Q: The target is a bacterial (2Fe-2S)-binding protein: MTFQRACSLAEVPTDEALGVNIGAYGVAVARDGDEVFAIQDLCSHAAVALSEGEVADCTVECWLHGSRFDLRTGKPTGLPATEPVATFPVEVRDTPDGPDVYVDTTTTLNGVTPS

The starting antibody Fv, numbered sequentially along each chain, is: VH: EVQLVQSGPELKKPGASVKVSCKASGYTPISYQMNWVRQAPGQGLEWMGWIIIHNGEPTYADDFKGRFVFSLDTSVSTAYLQISSLKAEDTAVYYCERLSKESNWGQGTLVTVSS VL: DIQVTQSPSSLSASVGDRVTITCITSTDIMGMLNWYQQKPGKVPKLLISGARRLRPGVPSRFSGSGSGTDFTLTISSLQPEDVATYYCLQNYQAPTTFGQGTKVEIK

Folding the sequences together gives this model.
């Protein structure tokens, strides 16, 4: 019960992620078709924002070193990154002005401690 | 849109101290790391280290452990480089650089150490 | 520390020439190499990250290649505005290290 509003769904691009701050954490909000994901914005390998990277095929790319992270699991799909990023529960809630994205940063879907 | 504005040039005597500031101005997007780079006159770039913005943890290259201190004041969006016990060989331009896709560099601060 | 050796230290070429600059590291850096451009009197600018990823706004005549310990920056057709010193940087392991630079001039 610790979901917080991250953004409107309309604000989330289809080929990039949207970076937002929720509590103590940066969160990258991304979509792949009808699915919406929230992952740790801080790359596990370097102190850069994953929200600055390209989103494609249910992954986001770290712009600095080119590793991609699976949006469902937070796992890197190849080198040079070797460590996963935290994945967070997401809810899409209807409002009179359209759907909004809510994220719970107090729990993780993949058991990775957020950073 | 974001600019890193550094403090002005400094003329110092050997043994003195200097504190260089690097302030983010304009719209400040999410950022996790601020780098410091030195360039002595007519010489190449020299990586000094960085400070992690969200937790204030500095990392120094070996040649910069001791007399060089990185710090933050997040209330004014400013990073600092302090150099103590100045030596003539510390004469250089000092840059801050926000680690981001757009590659934001401060304009540089010339520190001249002369007796 | 990972040593980064850049070559040549300087070069002079004509407008339109293909220019290559090499960067050799003392150990495999897993493609974590950046290229920076510093024009005379200007602040450095990141051109390429991850050995081959061209940054936004960088002209397509710039490209990066290589893997393991051997990396190359190529300017396919040198232009007058490309006069600069070029630096590689390994970003695999702290401390991050620059190559010594390559000064590019027009004949």
């Amino acid at each position: 019960m610790t979901f917080q509003r991250a953004c409107s769904l309309a604000e989330v691009p289809t080929d990039e992620a949207l970076g937002v701050n929720i509590g103590a954490y940066g969160v990258a909000v991304a979509r792949d078709g009808d699915e919406v994901f929230a992952i740790q914005d801080l790359c596990s390998h370097a102190a850069v924002a994953l929200s600055e990277g390209e989103v494609a095929d249910c992954t986001v790319e770290c712009w600095l070193h080119g590793s991609r992270f699976d949006l469902r699991t937070g796992k890197p799909t190849g080198l040079p990154a070797t460590e996963p990023v935290a994945t967070f529960p997401v809810e899409v809630r209807d409002t009179p002005d359209g759907p909004d994205v809510y994220v719970d940063t107090t729990t993780t879907l993949n058991g990775v401690t957020p950073s | 849109e974001v600019q890193l504005v550094q403090s002005g040039p400094e003329l110092k005597k050997p043994g003195a101290s200097v504190k260089v500031s690097c302030k983010a101005s304009g719209y400040t997007p999410i950022s996790y790391q601020m780098n410091w780079v030195r360039q002595a006159p007519g010489q190449g770039l020299e990586w000094m280290g960085w400070i992690i913005i969200h937790n204030g943890e500095p990392t120094y290259a070996d040649d910069f452990k001791g007399r060089f201190v990185f710090s933050l004041d997040t209330s004014v969006s400013t990073a600092y480089l302090q150099i103590s016990s100045l030596k003539a060989e510390d004469t250089a331009v000092y840059y801050c650089e926000r680690l981001s896709k757009e590659s934001n560099w401060g304009q540089g601060t010339l520190v001249t150490v002369s007796s | 520390d990972i040593q980064v050796t850049q070559s040549p230290s300087s070069l002079s070429a004509s407008v339109g020439d293909r220019v290559t600059i090499t960067c050799i590291t003392s150990t495999d850096i897993m493609g974590m190499l950046n290229w920076y451009q510093q024009k005379p009197g200007k602040v450095p600018k990141l051109l390429i990250s991850g050995a081959r990823r061209l940054r936004p706004g960088v002209p397509s005549r710039f490209s990066g290649s290589g893997s393991g310990t051997d990396f190359t920056l190529t300017i396919s057709s040198l232009q007058p505005e490309d006069v600069a010193t070029y630096y590689c940087l390994q970003n695999y392991q702290a401390p991050t290290t620059f190559g010594q630079g390559t000064k590019v001039e027009i004949k």

A: All structures and effects described here are computed predictions, not measurements.

Q: Is binding predicted to rise after VL S49G + G50W?

A: No, it falls. Framework residue VL S49 hydrogen-bonds to the backbone of target W63, and VL G50 in CDR-L2 to that of target L64. Both bonds disappear, and the tryptophan's new packing on target H65 and P80 apparently cannot compensate. The starting design remains the template.

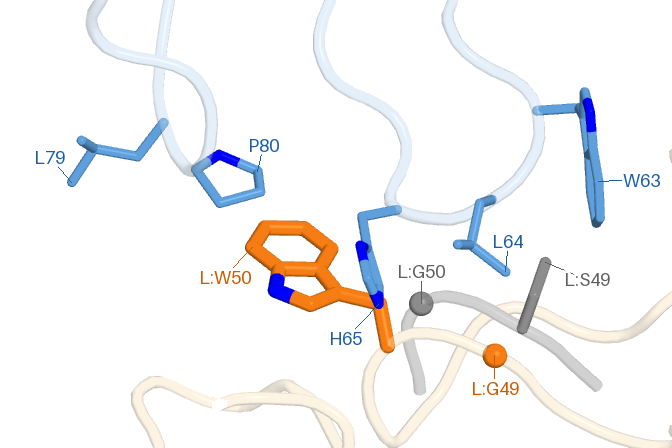
VL S49G + G50W near target W63, L64, H65 and P80, with old side chains gray, new ones orange and target residues blue. Only one of the repeated predictions is pictured each time, with dashes for its possible hydrogen bonds; some don't hold up in repeat predictions, and the text doesn't count them.

Q: Is the VH Y32H + VL R55I mutant predicted to bind more strongly?

A: No, more weakly. VH Y32 in CDR-H1 hydrogen-bonds to target D41 and packs against D41, L42, A47, V48 and A49; the smaller histidine keeps only A49. Isoleucine at VL 55 still touches target W63 but cannot make the arginine's bond to its backbone. Either loss could matter.

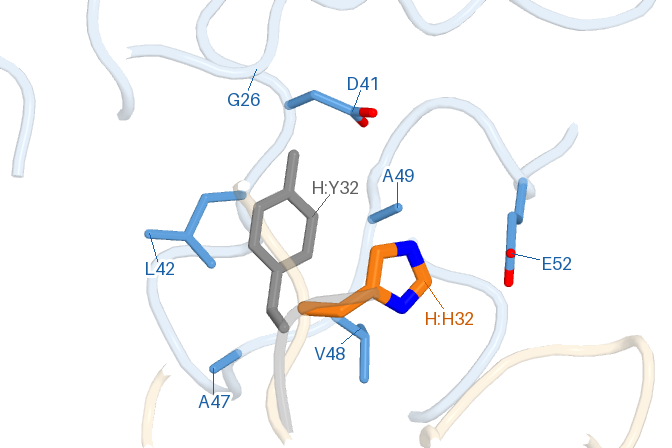
VH Y32H beside target D41, L42 and A47 to A49.

Q: Does VL N34Y + N91V improve or worsen predicted binding?

A: It worsens it greatly, and no reliable pose emerges. These asparagines, in CDR-L1 and CDR-L3, only graze target L64, so their contacts do not explain the result.

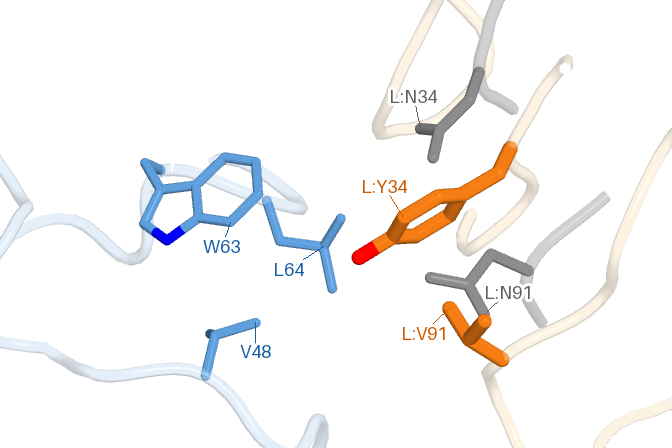
VL N34Y + N91V near target V48, W63 and L64.

Q: Is VH Y32L + S100K tolerated without loss of predicted affinity?

A: No, affinity drops. Lysine at VH 100, in CDR-H3, forms a salt bridge with target E52, which serine only brushed. But leucine keeps just target V48 from the tyrosine's patch and has no hydroxyl for target D41, probably the greater effect.

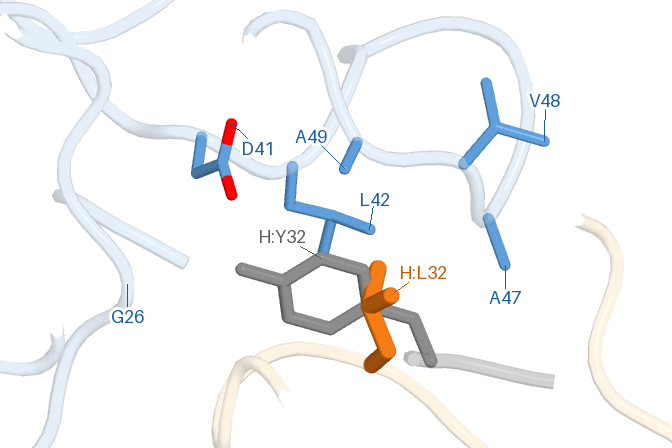
VH Y32L beside target D41, L42 and A47 to A49.

Q: True or false: compared with the template, VH Y32F + I52T with VL M30F + G50R changes predicted binding very little.

A: False; it deteriorates sharply, leaving no trustworthy pose. Phenylalanine lacks the hydroxyl that bonds to target D41, and arginine may crowd the spot where glycine meets target L64. The other two positions made only faint contact.

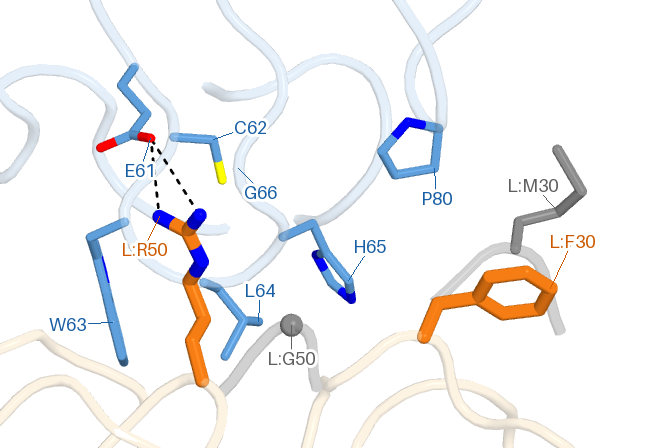
VL G50R + M30F near target L64, H65 and P80.

Q: Does predicted binding rise after VH I30V + Y32R + S100R with VL G50P?

A: No, it falls steeply, and the pose is uncertain. VH I30, which rests on target G19, V20 and N21, is shortened, the tyrosine ring is gone, and proline has no backbone NH to offer at VL 50. No single cause can be separated.

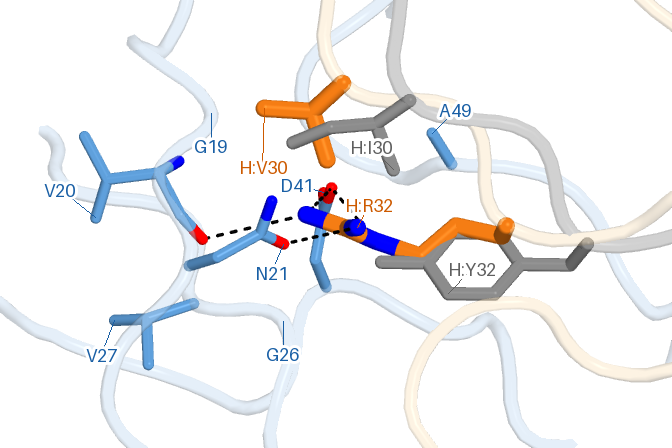
VH Y32R + I30V near target G19 to N21, D41 and A49.

Q: Is the VH I52L + VL N91D mutant predicted to bind more strongly?

A: Yes, much more strongly, and it becomes the template. VL N91 only skimmed target L64, whereas aspartate packs against target H65 and hydrogen-bonds to it; a carboxylate is a natural partner for histidine. VL R53 also gains a bond to the target W63 backbone. VH 52 grazes target A47 as before, so aspartate is the likelier contributor, though it is not tested alone.

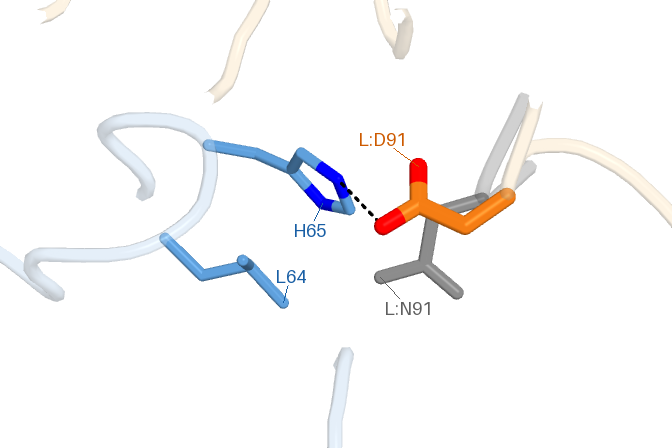
VL N91D beside target L64 and H65.

Q: Can you tell me whether VH Q33K + S100E improves or worsens predicted binding?

A: It worsens it greatly. Glutamate puts a negative charge next to target E52, where repulsion is plausible. Lysine packs on target A47 as glutamine did, but nearby VH I30 slips off target G19 and V20.

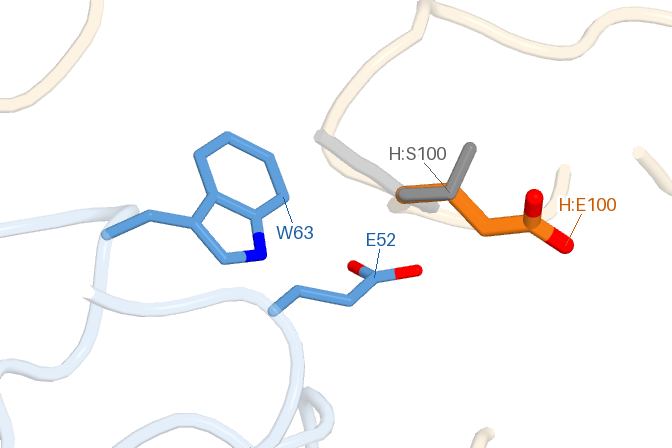
VH S100E near target E52 and W63.

Q: Is VH L52P + VL R55L tolerated without loss of predicted affinity?

A: No, affinity is lost. Like isoleucine earlier, leucine at VL 55 touches target W63 without bonding to its backbone. Proline gives up a faint contact with target A47 and may reshape CDR-H2, while VH Y32 loses its bond to target D41.

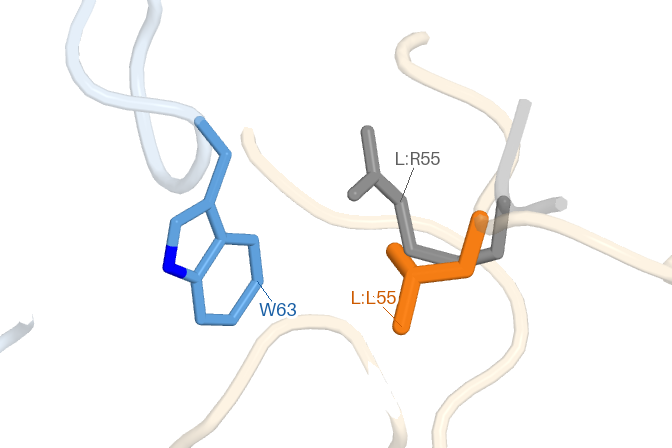
VL R55L beside target W63.

Q: True or false: VH L99Y with VL M32R + R53Y + R55P barely changes predicted binding.

A: False; it deteriorates badly, with no dependable pose. All four residues had real contacts: VH L99 with target V48 and W63, VL M32 with target H45, H65 and P80, VL R53 through a salt bridge to target E61, and VL R55 with target W63. Their shares of the loss are unknown.

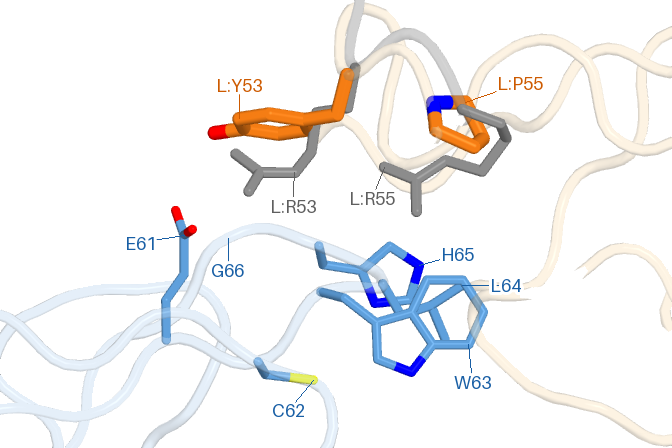
VL R53Y + R55P along target E61 to G66.

Q: Is binding predicted to rise after VH S100N + VL D91Y?

A: No, it falls. Asparagine gains a hydrogen bond to target E52, and tyrosine one to the target L64 backbone. However, the aspartate's bond to target H65 goes, and VL S49 and R53 each lose a backbone bond. This supports a role for VL D91.

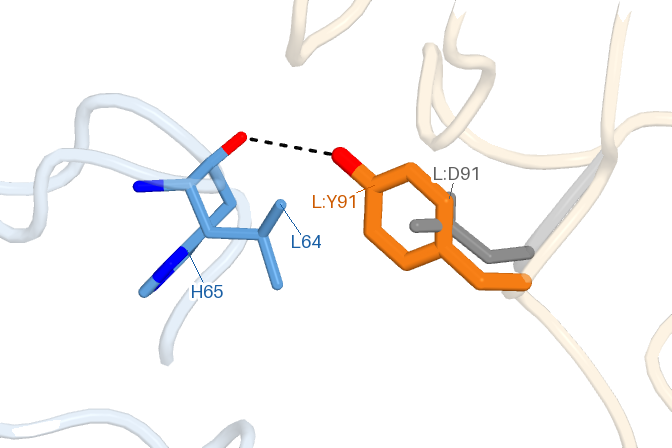
VL D91Y beside target L64 and H65.

Q: Is the VH Y32K + H54V with VL G50Y + R53H mutant predicted to bind more strongly?

A: No, far more weakly, and it cannot be placed with confidence. It replaces the tyrosine at target D41, the histidine against target L42 and the arginine paired with target E61, and adds bulk near target L64. Any of these could contribute.

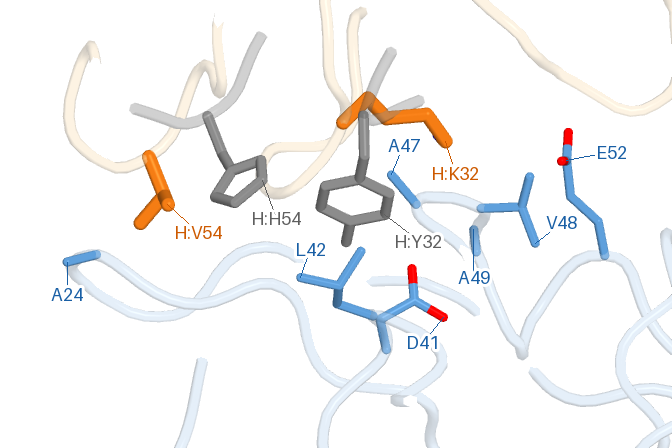
VH Y32K + H54V near target D41, L42 and A47 to A49.

Q: Does VH S100L + K101R improve or worsen predicted binding?

A: It worsens it greatly, although the local contacts look favorable. Arginine keeps the lysine's hydrogen bonds with target E52 and adds a salt bridge to target E16, while leucine packs on E52. Elsewhere, VH Y32 loses target A47 and V48, and VH H54 loses target L42, suggesting that the bulkier loop displaces the heavy chain.

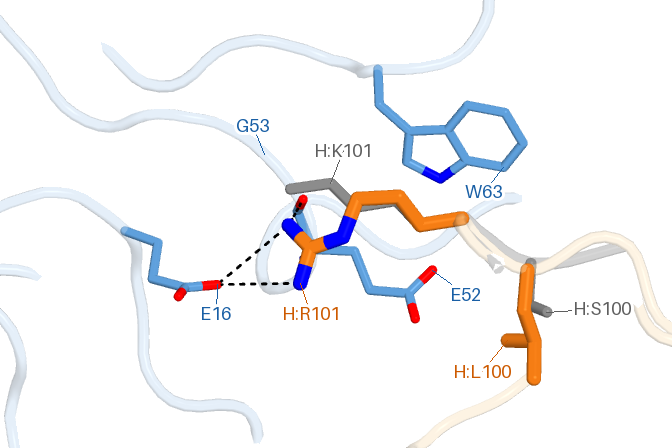
VH K101R + S100L near target E16, E52 and W63.

Q: Is VH S31F + S100A with VL M30P + G31N tolerated without loss of predicted affinity?

A: Yes, affinity even improves, making this the new template. VL N31 in CDR-L1 hydrogen-bonds to the target H65 backbone, where glycine had no steady contact. Alanine brushes target E52 and W63 as serine did, and the other two make no lasting contact. The new bond is a plausible reason, but the four mutations share the credit.

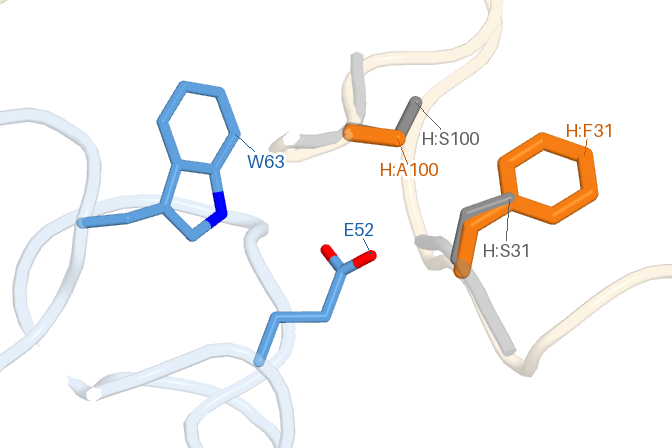
VH S100A + S31F, with target E52 and W63.

Q: True or false: VL A94T + T96Q changes predicted binding very little.

A: False; it improves, and both mutations join the template. Neither CDR-L3 position steadily touches the target before or after, and VH Q33 even loses its packing on target A47. The contacts do not explain this gain.

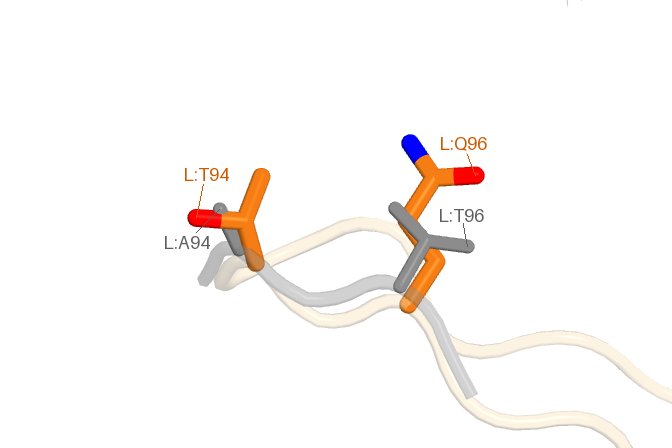
VL A94T + T96Q, with no target residue close enough to draw.

Q: Does predicted binding rise after VH K101L + VL M32T?

A: No, it falls. Leucine keeps its backbone bond to target E52 and the packing on E52 and W63, but lacks the lysine's amine to bond to the E52 backbone. The shorter threonine no longer reaches target H45, and VL N31 and S49 each lose a backbone bond. Both long side chains may be useful.

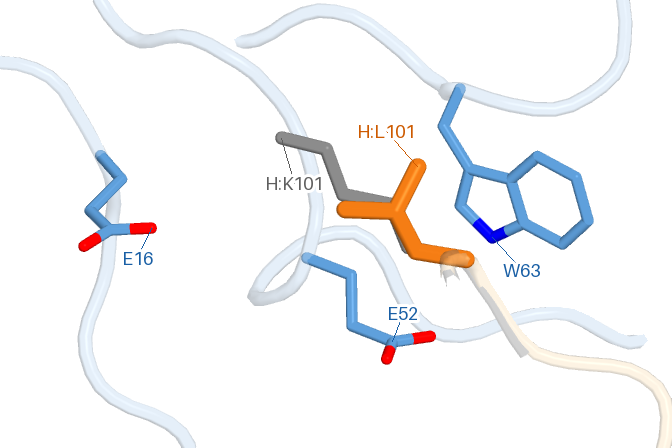
VH K101L near target E16, E52 and W63.

Q: Is the VH L52Y with VL S49R + R53H + R55L mutant predicted to bind more strongly?

A: No, far more weakly. Tyrosine packs on target A47, and VL R49 keeps the bond to the target W63 backbone, but not the serine's bond to L64. VL 53 and 55 lose all steady contact, including the salt bridge to target E61, which probably outweighs the added packing.

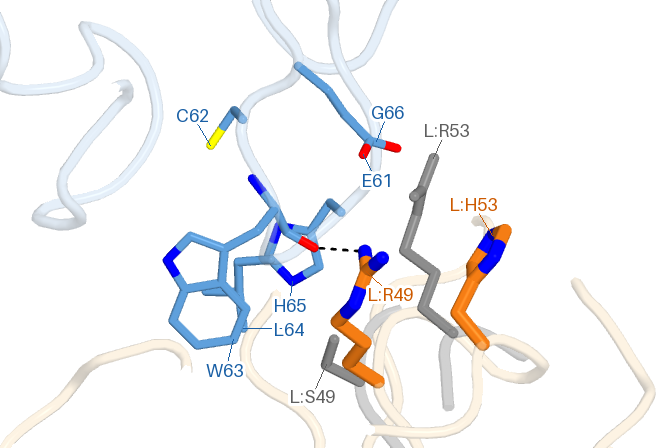
VL S49R + R53H along target E61 to G66.

Q: Which design is best overall?

A: The template carrying VH S31F + I52L + S100A and VL M30P + G31N + N91D + A94T + T96Q. It is predicted to bind far better than the start, with a confidently modelled interface: VH: EVQLVQSGPELKKPGASVKVSCKASGYTPIFYQMNWVRQAPGQGLEWMGWILIHNGEPTYADDFKGRFVFSLDTSVSTAYLQISSLKAEDTAVYYCERLAKESNWGQGTLVTVSS VL: DIQVTQSPSSLSASVGDRVTITCITSTDIPNMLNWYQQKPGKVPKLLISGARRLRPGVPSRFSGSGSGTDFTLTISSLQPEDVATYYCLQDYQTPQTFGQGTKVEIK

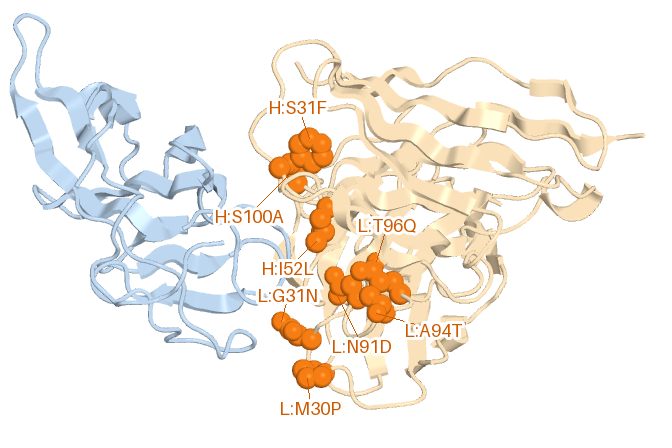
The final complex, with the target pale blue, the binder pale orange and side chains that differ from the start as orange spheres.

Q: What does this target want from a binder?

A: The predictions favor hydrogen bonds along the target's W63 to H65 loop: backbone bonds from VL S49, G50, R55 and N31, and an aspartate at VL 91 for H65. VL R53 supplies a positive charge for target E61, while hydrophobic VL M32, VL L46 and VH L99 pack around the loop. On the heavy chain, they favor Y32, with its ring and hydroxyl, at target D41 to A49, I30 against target G19 to N21, H54 against target L42, and K101 at target E52.

They disfavor replacing VH Y32, VL G50 or either CDR-L2 arginine, and enlarging VH 100, particularly with an acid beside target E52. Because mutations always come in groups, these preferences are inferences, but new contacts repeatedly fail to help when established ones are lost.